An arginine juts from one of the target's helices, holding a positive charge beside a site lined largely with aromatic and aliphatic side chains. The target is a GOLPH3/VPS74 family protein from Mangrovihabitans endophyticus, possibly a single domain of it, and the binder is a helical minibinder of 92 residues.

Target sequence: MAKNKVDPPSSSVSAWYREPQDRLSLVPFADEFFRLAHHDATGRLLLSSPVTAVGLSAALLVELAFSRRIKISDGSVRVEDAAPPADALSHRVLDLISGEPNGHTIRTWLAFLRTFAYEAVAERMT

Starting binder: KLELSDEEEKKKAMEIMNKLFTDPEKAQKLKDRLAKSDDSVDGYEDAFAFLLESIDIEKIVEEAEEDEEKRKKARKPLLYLFLYIYYLFFGN

Folding the sequences together gives this model.
């Protein structure tokens, strides 16, 4: 049947948002962004890998903030609770942040995390 | 290059920013900051960093702790703003 999608998700982002929320799976936040960053039919990235890695890096910080391991305030990322999360990737990122007790800006963390975020999220999803 | 219905998506993004941001001035600051940025890696770093600085993540976490349905509902608007930055604002 018709799988001839125009370049989503620009036309489908609003449609995606309107989907009933009770049908959403509980995948990690970065995994959901990763899926939405790729074309449904081809599996290709819709933008560049470095740009996608920035978004994934931000999503990994969101995962830690959602689990109350970090706090984002005043443009900085700080550890709130060092208890290891169950997820190995989240644990790895938390360890990196914990290893910098003086703290860094969000921008600095995005620049660092994007060097491995794409591969790490892709690996977690397999 | 993506073809977008920018006005509809822009309106939705503003509604979500007004809902999620700590104050309404930050929604306008994000728009102004994005208008000055380009589609480089540096531009995306700046945009995502400002988004994370501007949202009240602690409020989202508080709403999400009670059950899985609230967690799904609370995180979806934030994912929309990620997609807005990623595809819609710079993708023209």
């Amino acid at each position: 049947m018709a799988k001839n999608k125009v370049d989503p998700p620009s036309s489908s982002v609003s449609a995606w948002y309107r989907e009933p929320q009770d049908r959403l799976s509980l995948v990690p936040f970065a995994d959901e962004f990763f899926r939405l960053a790729h074309h449904d039919a081809t599996g290709r990235l819709l933008l560049s890998s470095p740009v996608t890695a920035v978004g994934l890096s931000a999503a990994l910080l969101v995962e830690l903030a959602f689990s109350r391991r970090i706090k984002i305030s005043d443009g900085s990322v700080r550890v709130e609770d060092a208890a290891p999360p169950a997820d190995a990737l989240s644990h790895r990122v938390l360890d990196l942040i914990s290893g910098e007790p003086n703290g860094h800006t969000i921008r600095t963390w995005l620049a660092f995390l994007r060097t491995f975020a794409y591969e790490a999220v892709a690996e977690r999803m397999t | 290059k993506l073809e977008l219905s920018d006005e509809e998506e822009k309106k939705k993004a503003m509604e979500i920013m007004n809902k999620l941001f700590t104050d309404p001035e930050k929604a306008q600051k994000l728009k102004d900051r994005l208008a000055k940025s380009d589609d480089s890696v540096d531009g995306y770093e700046d945009a995502f960093a400002f988004l994370l600085e501007s949202i009240d993540i602690e409020k989202i976490v508080e709403e999400a702790e009670e059950d899985e349905e609230k967690r799904k509902k609370a995180r979806k608007p934030l994912l929309y703003l990620f997609l807005y930055i990623y595809y819609l604002f710079f993708g023209n």

All structures and binding changes here come from a computer model that judges predicted interfaces, and none is measured. Each step makes a few swaps in the template, meaning the best binder so far. Swaps are always in the binder.

Problem 1. Would the E65D, L79P variant outcompete the starting template for the target?

Solution. No, it is predicted to lose by a wide margin. Binder L79, in helix 5, nestles among target W16, F29, E32, F33 and L36, whereas proline reaches only F29 and E32. In helix 4, the shorter D65 loses the salt bridge to target R68, and the binder settles in a different position. Proline lacks a backbone NH and disrupts helices, making it the likelier culprit, though the swaps are not tested apart.

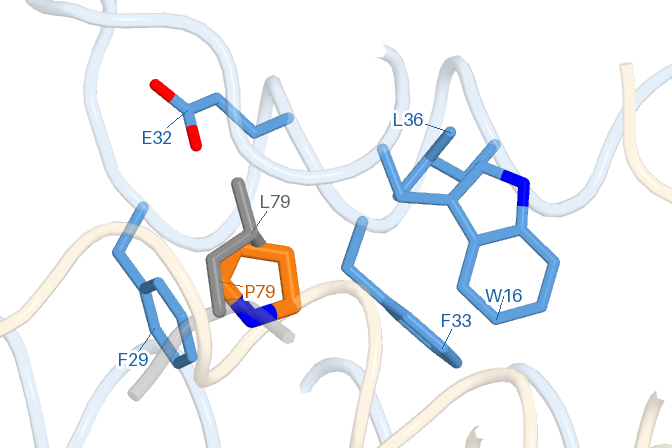
L79P beside target W16, F29, E32, F33 and L36, with the old side chain gray, the new one orange and the target's residues blue. Here and below, any dashes link polar atoms that lie close in one sampled model; some don't hold up in repeat predictions, and the text doesn't count them.

Problem 2. Would E58I, K73Q and F82R leave the binder holding the target any differently from the template?

Solution. Yes, far more weakly, by prediction. Binder F82, in helix 5, fills a hydrophobic pocket formed by target F29, F33, A58, A59 and V62. Arginine keeps F29 but turns to a salt bridge with target E32, and the binder moves. The new ion pair probably cannot pay for the vacated pocket. Meanwhile binder I58 only grazes the target, and Q73 loses touch with target Q21.

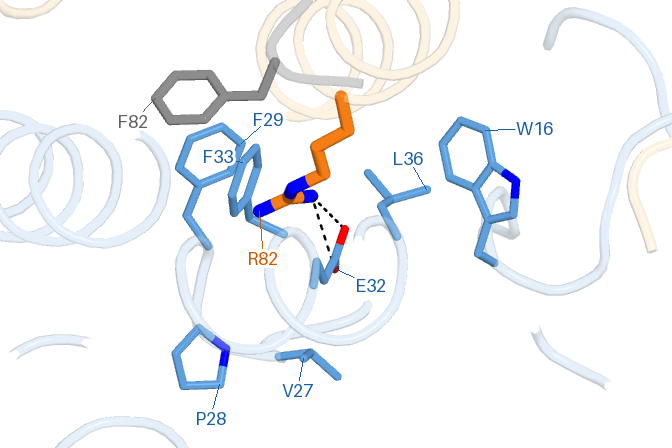
F82R with target W16, F29, E32, F33 and L36.

Problem 3. Can you tell whether E3V, E53K and R71A improve or worsen binding?

Solution. Neither; the set looks neutral in the model, and the template stays. Binder position 3 makes no lasting contact, position 53 rests against target G75 with either charge, and position 71 only brushes the target around L26. These peripheral positions seem to ask little of their side chains.

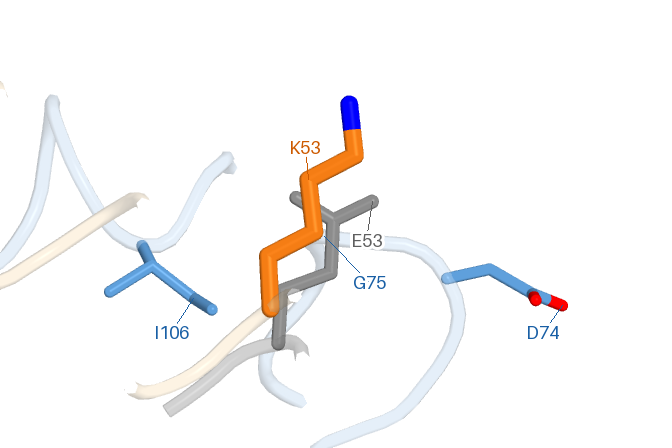
E53K near target D74, G75 and I106.

Problem 4. Would the L52R, P77A, Y80R variant outcompete the template?

Solution. No, it is predicted to fall far behind, and the model cannot place it reliably on the target. In the template, binder L52 in helix 3 sits among target A58, L61, I72 and I106. Binder Y80 in helix 5 lies against target V13, W16 and Y17, while P77 hardly reaches Y17. Arginine brings charge to both hydrophobic patches, a plausible cause, but there are no dependable new contacts to check.

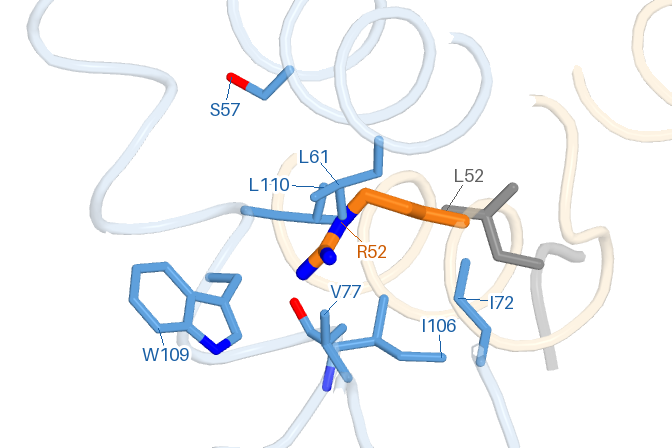
L52R overlaid on the template's pose, with target L61, I72, V77, I106, W109 and L110.

Problem 5. Would Y44M, I57F and R75F change how well the binder holds the target?

Solution. Yes, it is predicted to bind more strongly. Binder M44, in helix 3, keeps the tyrosine's contacts with target V51 and V54. In helix 4, F57 retains target A65 and F66 and extends to V62 and I72. In helix 5, R75F gives up a salt bridge to target E32 and a hydrogen bond to the V27 backbone, and the ring lies against target L24, P28, F29 and E32. Broader nonpolar coverage may explain the gain, though no single swap can claim it. All three are carried into the new template.

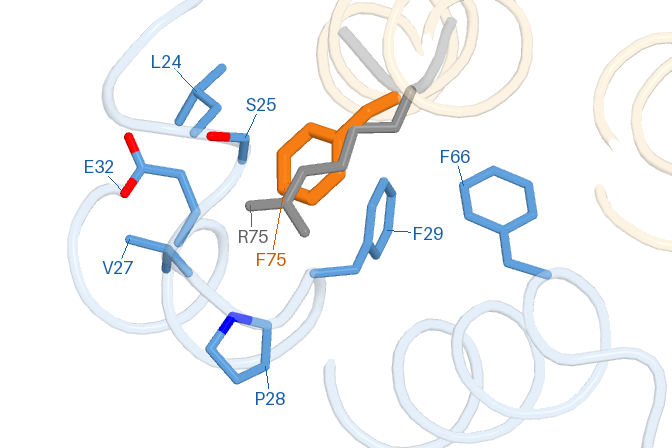
R75F among target L24, V27, P28, F29, E32 and F66.

Problem 6. Do D42S, I60V and L78T improve or worsen binding?

Solution. Neither; predicted binding is about level, so the template is kept. In helix 3, binder S42 replaces a salt bridge to target R107 with a hydrogen bond and preserves the backbone hydrogen bond. Binder V60 sits more firmly against target F66. In helix 5, T78 keeps target F29 and F66 but lets go of V62. These small trades may be harmless or may cancel.

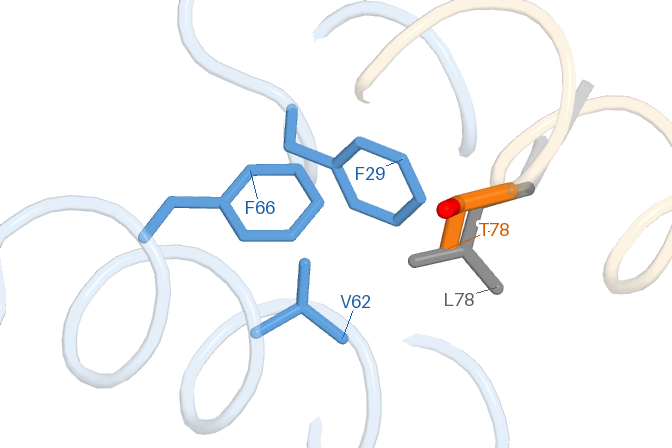
L78T beside target F29, V62 and F66.

Problem 7. Would the I60V, V61I variant outcompete the template?

Solution. Plausibly not; the two are evenly matched in the model. Both swaps are in helix 4, where binder V60 leans on target F66, and I61 adds target A65 and F66 to its contact with R68. Moving a methyl group between neighbours gains contacts without a clear benefit, and neither swap is kept.

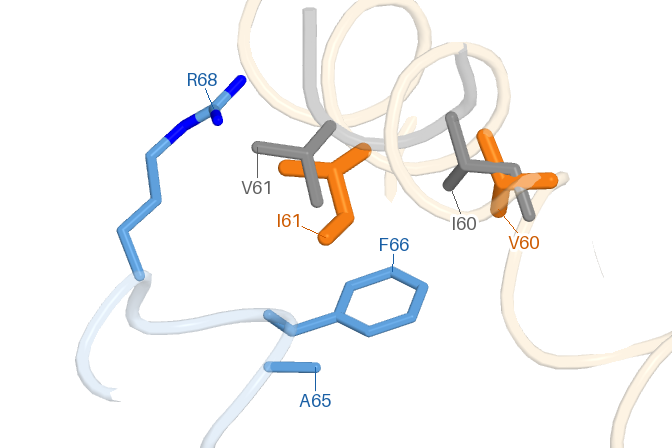
V61I and I60V with target A65, F66 and R68.

Problem 8. Would E45I, D46E and L52K make any difference to binding?

Solution. Yes, binding is predicted to be far weaker, and no trustworthy complex emerges. All three lie in helix 3. In the template, binder E45 forms salt bridges with target R107 and R114, D46 pairs with R107, and L52 lies against target A58, L61 and I106. Isoleucine removes an acid, while glutamate merely lengthens one. As in step 4, position 52 receives a positive charge, so its hydrophobic pocket is the common suspect, although other swaps accompany it both times.

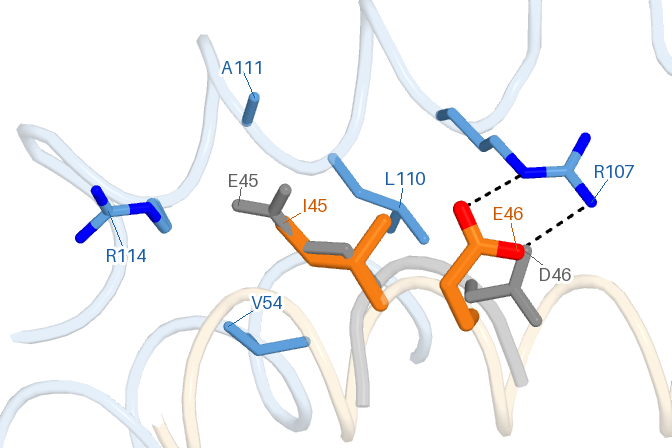
E45I and D46E with target V54, R107, L110, A111 and R114.

Problem 9. Can you tell whether E45L and Y86A help or harm binding?

Solution. Neither; the pair is predicted to be neutral and is not adopted. Binder L45 loses the salt bridges to target R107 and R114, but lies along target V54, R107, L110 and A111. In helix 5, Y86A removes hydrogen bonds to target T52 and the L47 backbone, leaving alanine against target F33, L47 and V51. Nonpolar contact may compensate at position 45, and binder Y87 now reaches target L47. Losing the acid at 45 is thus unlikely to explain step 8 by itself.

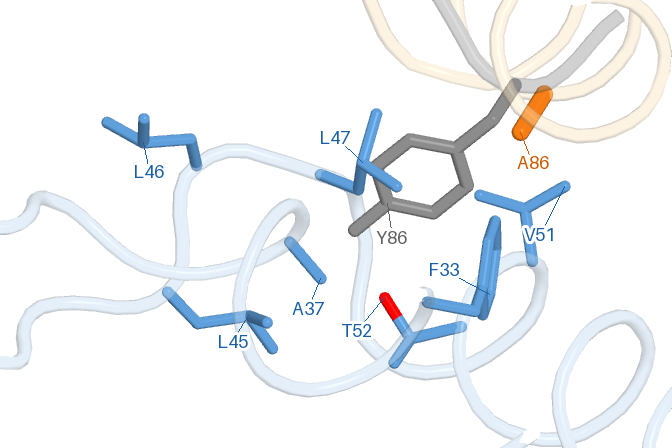
Y86A with target F33, A37, L46, L47, V51 and T52.

Problem 10. Would the E45N, L79Q, Y86W variant outcompete the template?

Solution. No, it is expected to lose heavily. Binder Q79 retains only target F29, losing W16, E32 and F33. The bulky W86 touches target A37 and L47 but loses F33 and the tyrosine's hydrogen bonds. Binder N45 trades salt bridges for hydrogen bonds around target R107, A111 and R114, and the binder is displaced. Any of the three could contribute, but as in step 1, replacing L79 costs contact with the target's aromatic cluster.

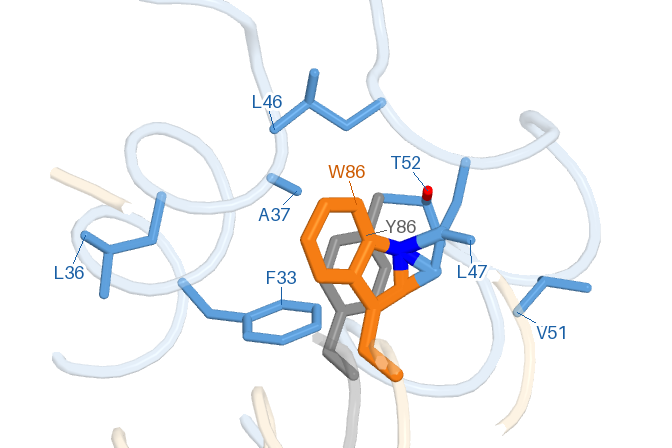
Y86W with target F33, L36, A37, L46, L47 and T52.

Problem 11. Would F48H and Y86T leave the binder holding the target any differently?

Solution. Yes, much more weakly in the prediction. Binder F48, in helix 3, covers target G55 and A58, whose tiny side chains leave room for a ring. Histidine keeps these and adds V54, but brings polar nitrogens to a nonpolar surface. Binder T86 touches the same residues as the tolerated alanine in step 9, so suspicion falls on H48, although threonine's branched shape could also matter. Binder K76 also loses hydrogen bonds to the backbone of target Y17 and E19.

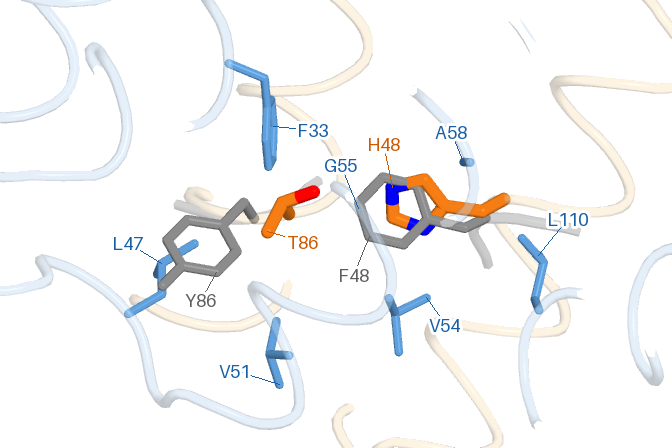
Y86T and F48H with target F33, L47, V51, V54, G55 and A58.

Problem 12. Do D67S and L78T improve or worsen binding?

Solution. They improve it, according to the model, and both enter the new template. Binder position 67 is in a loop and makes no lasting target contact before or after. Binder T78 again keeps target F29 and F66 and releases V62. Elsewhere, binder E58 gains a salt bridge to target R68, L52 regains target I72, and F75 moves from target L24 and F29 to F66. The swapped residues' own contacts do not explain the gain, and L78T is also part of the neutral step 6. A subtle repositioning of the helices is one possibility.

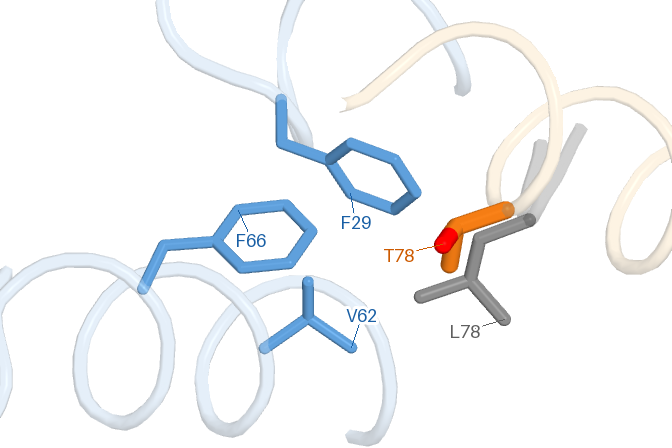
L78T against target F29, V62 and F66.

Problem 13. Would the D39E, F82Y variant outcompete the template?

Solution. No, it is predicted to trail far behind. Binder loop position 39 only skims target V51 with either acid. Binder Y82 touches the same pocket residues as phenylalanine, but its hydroxyl finds no hydrogen bond to the target. Burying an unsatisfied polar group is costly and is a likely explanation, though unproven. Binder I16 and K76 also lose contacts around target W16 and Y17.

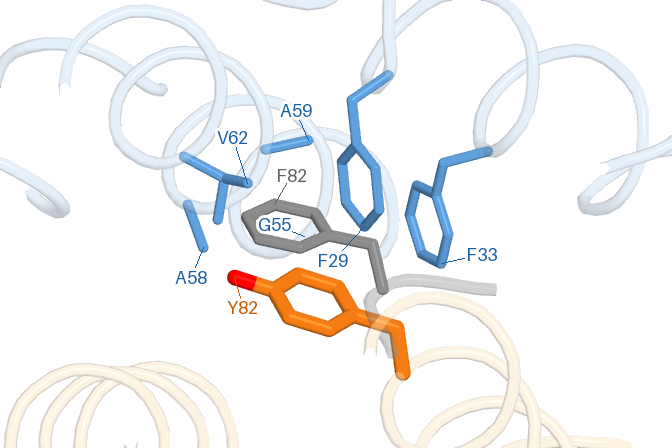
F82Y among target F29, F33, G55, A58, A59 and V62.

Problem 14. Would V41I and F90L alter binding relative to the template?

Solution. No, essentially no difference is predicted, and the template stands. Binder I41, in helix 3, meets target P50 and R114 just as valine does. In the binder's tail, L90 keeps target L46 and exchanges V6 and P8 for L47. These edge positions appear to accept hydrophobic side chains of differing shape.

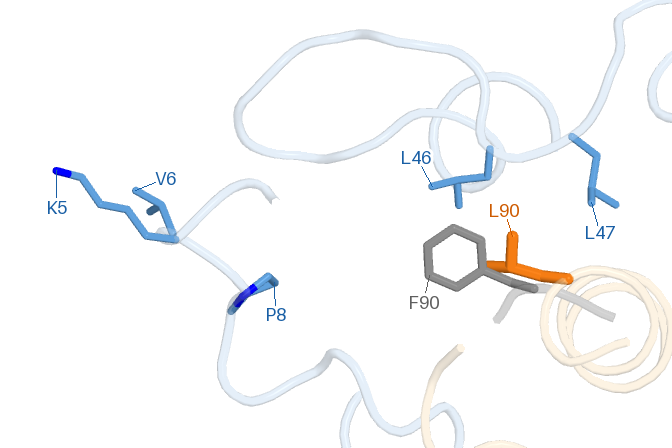
F90L near target V6, P8, L46 and L47.

Problem 15. Can you tell whether D42S, E65N and Y86A improve or worsen binding?

Solution. Neither; they look neutral in the model and are set aside. Binder S42 keeps a hydrogen bond to target R107, N65 loses the salt bridge to target R68, and A86 touches only target F33 and L47. The tyrosine again seems dispensable despite its many contacts. Tolerance of the lost bridge at binder position 65 also strengthens the case against proline in step 1.

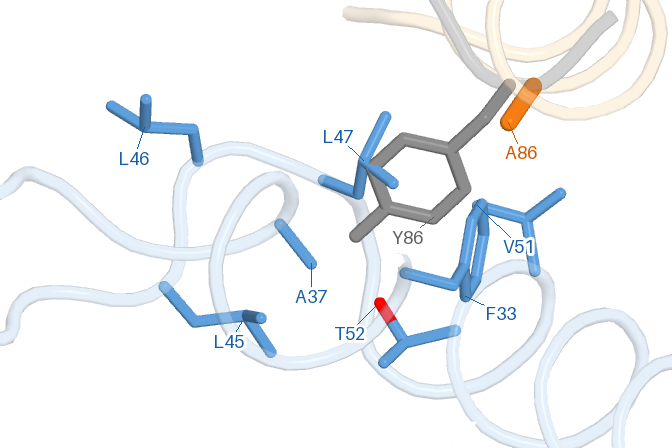
Y86A beside target F33, A37, L46, L47 and T52.

Problem 16. Would the E9Q, D42S, A49V variant outcompete the template?

Solution. No, it would plausibly lose, as predicted binding is weaker. Binder position 9, in helix 1, only brushes the target either way. In helix 3, V49 keeps alanine's contacts with target I106 and R107, but S42 now scarcely reaches R107 and binder E45 no longer lies against it. Binder K12 and I16 also lose target Y17. Since D42S is tolerated in steps 6 and 15, the branched valine may be crowding a close approach between helices.

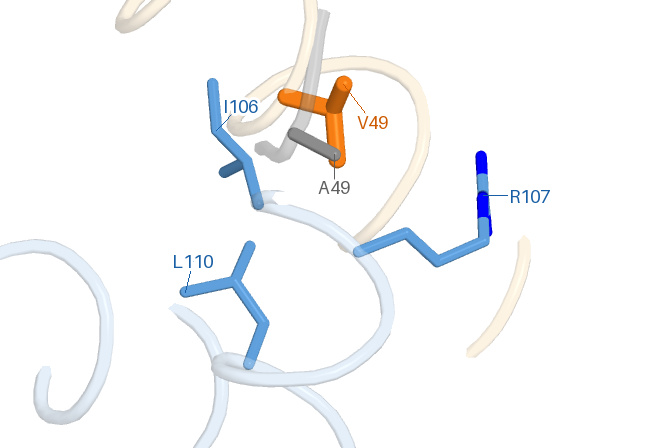
A49V facing target I106, R107 and L110.

Problem 17. Would E3Q, K12I and F82W leave binding any different from the template's?

Solution. Yes, far weaker, by prediction. Binder Q3 stays clear of the target, and I12 in helix 1 adds target V13 to its contact with Y17. Binder W82 keeps the pocket contacts and even gains a hydrogen bond to the backbone of target G55. Yet binder L52 loses target L61 and L83 loses target V13, hinting that the larger ring wedges its neighbours away. Taken with arginine and tyrosine, this suggests a pocket sensitive to both size and polarity.

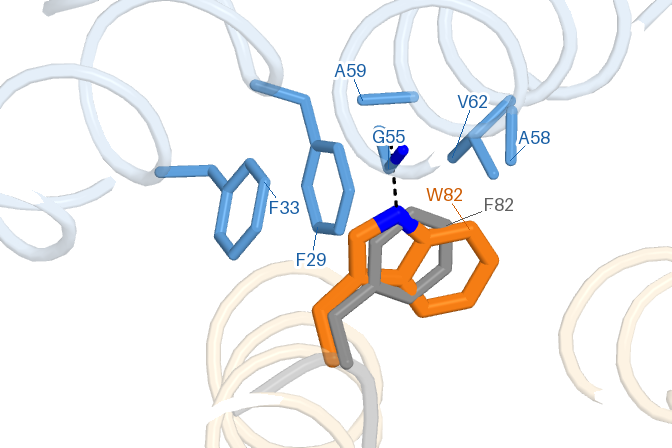
F82W among target F29, F33, G55, A58, A59 and V62.

Problem 18. Do D42S and V61I help or harm binding?

Solution. Neither; predicted binding is about the same, and the template is unchanged. Binder S42 again offers target R107 a hydrogen bond in place of a salt bridge, while I61 touches target F66 and R68 as valine does. Both positions seem to allow modest changes.

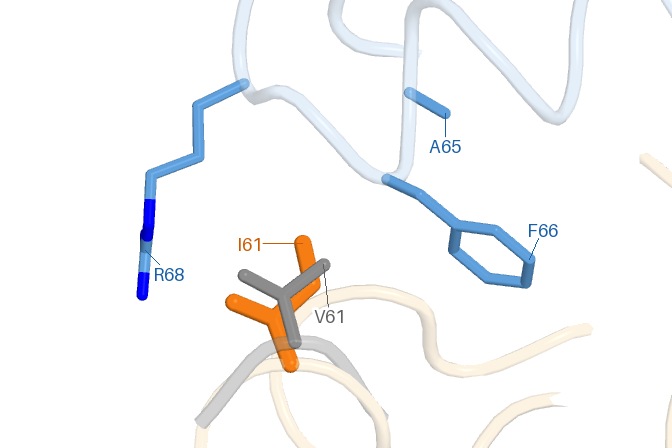
V61I beside target A65, F66 and R68.

The best design overall is the template from step 12, carrying Y44M, I57F, D67S, R75F and L78T. It is predicted to bind better than the starting binder, and its interface is modelled with confidence.

Final binder: KLELSDEEEKKKAMEIMNKLFTDPEKAQKLKDRLAKSDDSVDGMEDAFAFLLESIDFEKIVEEAEESEEKRKKAFKPTLYLFLYIYYLFFGN

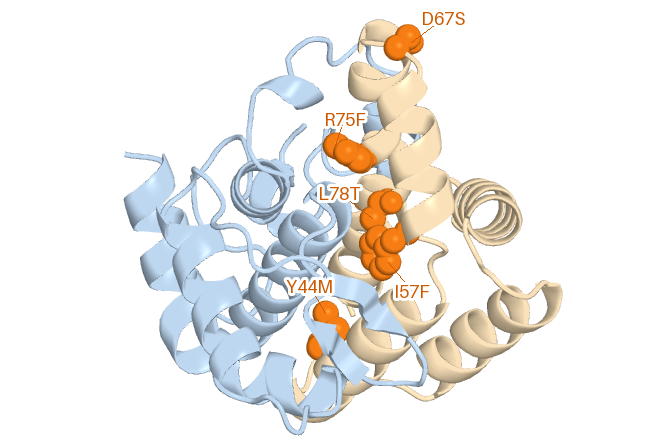
The whole final complex, with the target pale blue, the binder pale orange and the side chains that differ from the start as orange spheres.

For this target, the predictions favor a closely fitted hydrophobic core on binder helices 3 and 5, bearing in mind that every swap is tested alongside others. They favor phenylalanine at binder 82 in the pocket by target F29 and F33, leucine at 79 against target W16 and F33, and leucine at 52 by target L61 and I106. More tentatively, they favor phenylalanine at binder 48 over target G55 and A58, a small alanine at 49, and tyrosine at 80 against target W16 and Y17. Phenylalanines at binder 57 and 75, flanking target F66, come with a predicted gain shared with M44, as does the pairing of S67 and T78.

The rim is more forgiving. Individual salt bridges from binder 42, 45 and 65 to the target's arginines appear optional, positions 41, 60, 61 and 90 accept other hydrophobic residues, and 86 tolerates alanine. What the predictions disfavor is charge or polar groups in the core, proline at binder 79, and extra bulk at 49 or 82, even when the swap brings a new hydrogen bond or salt bridge.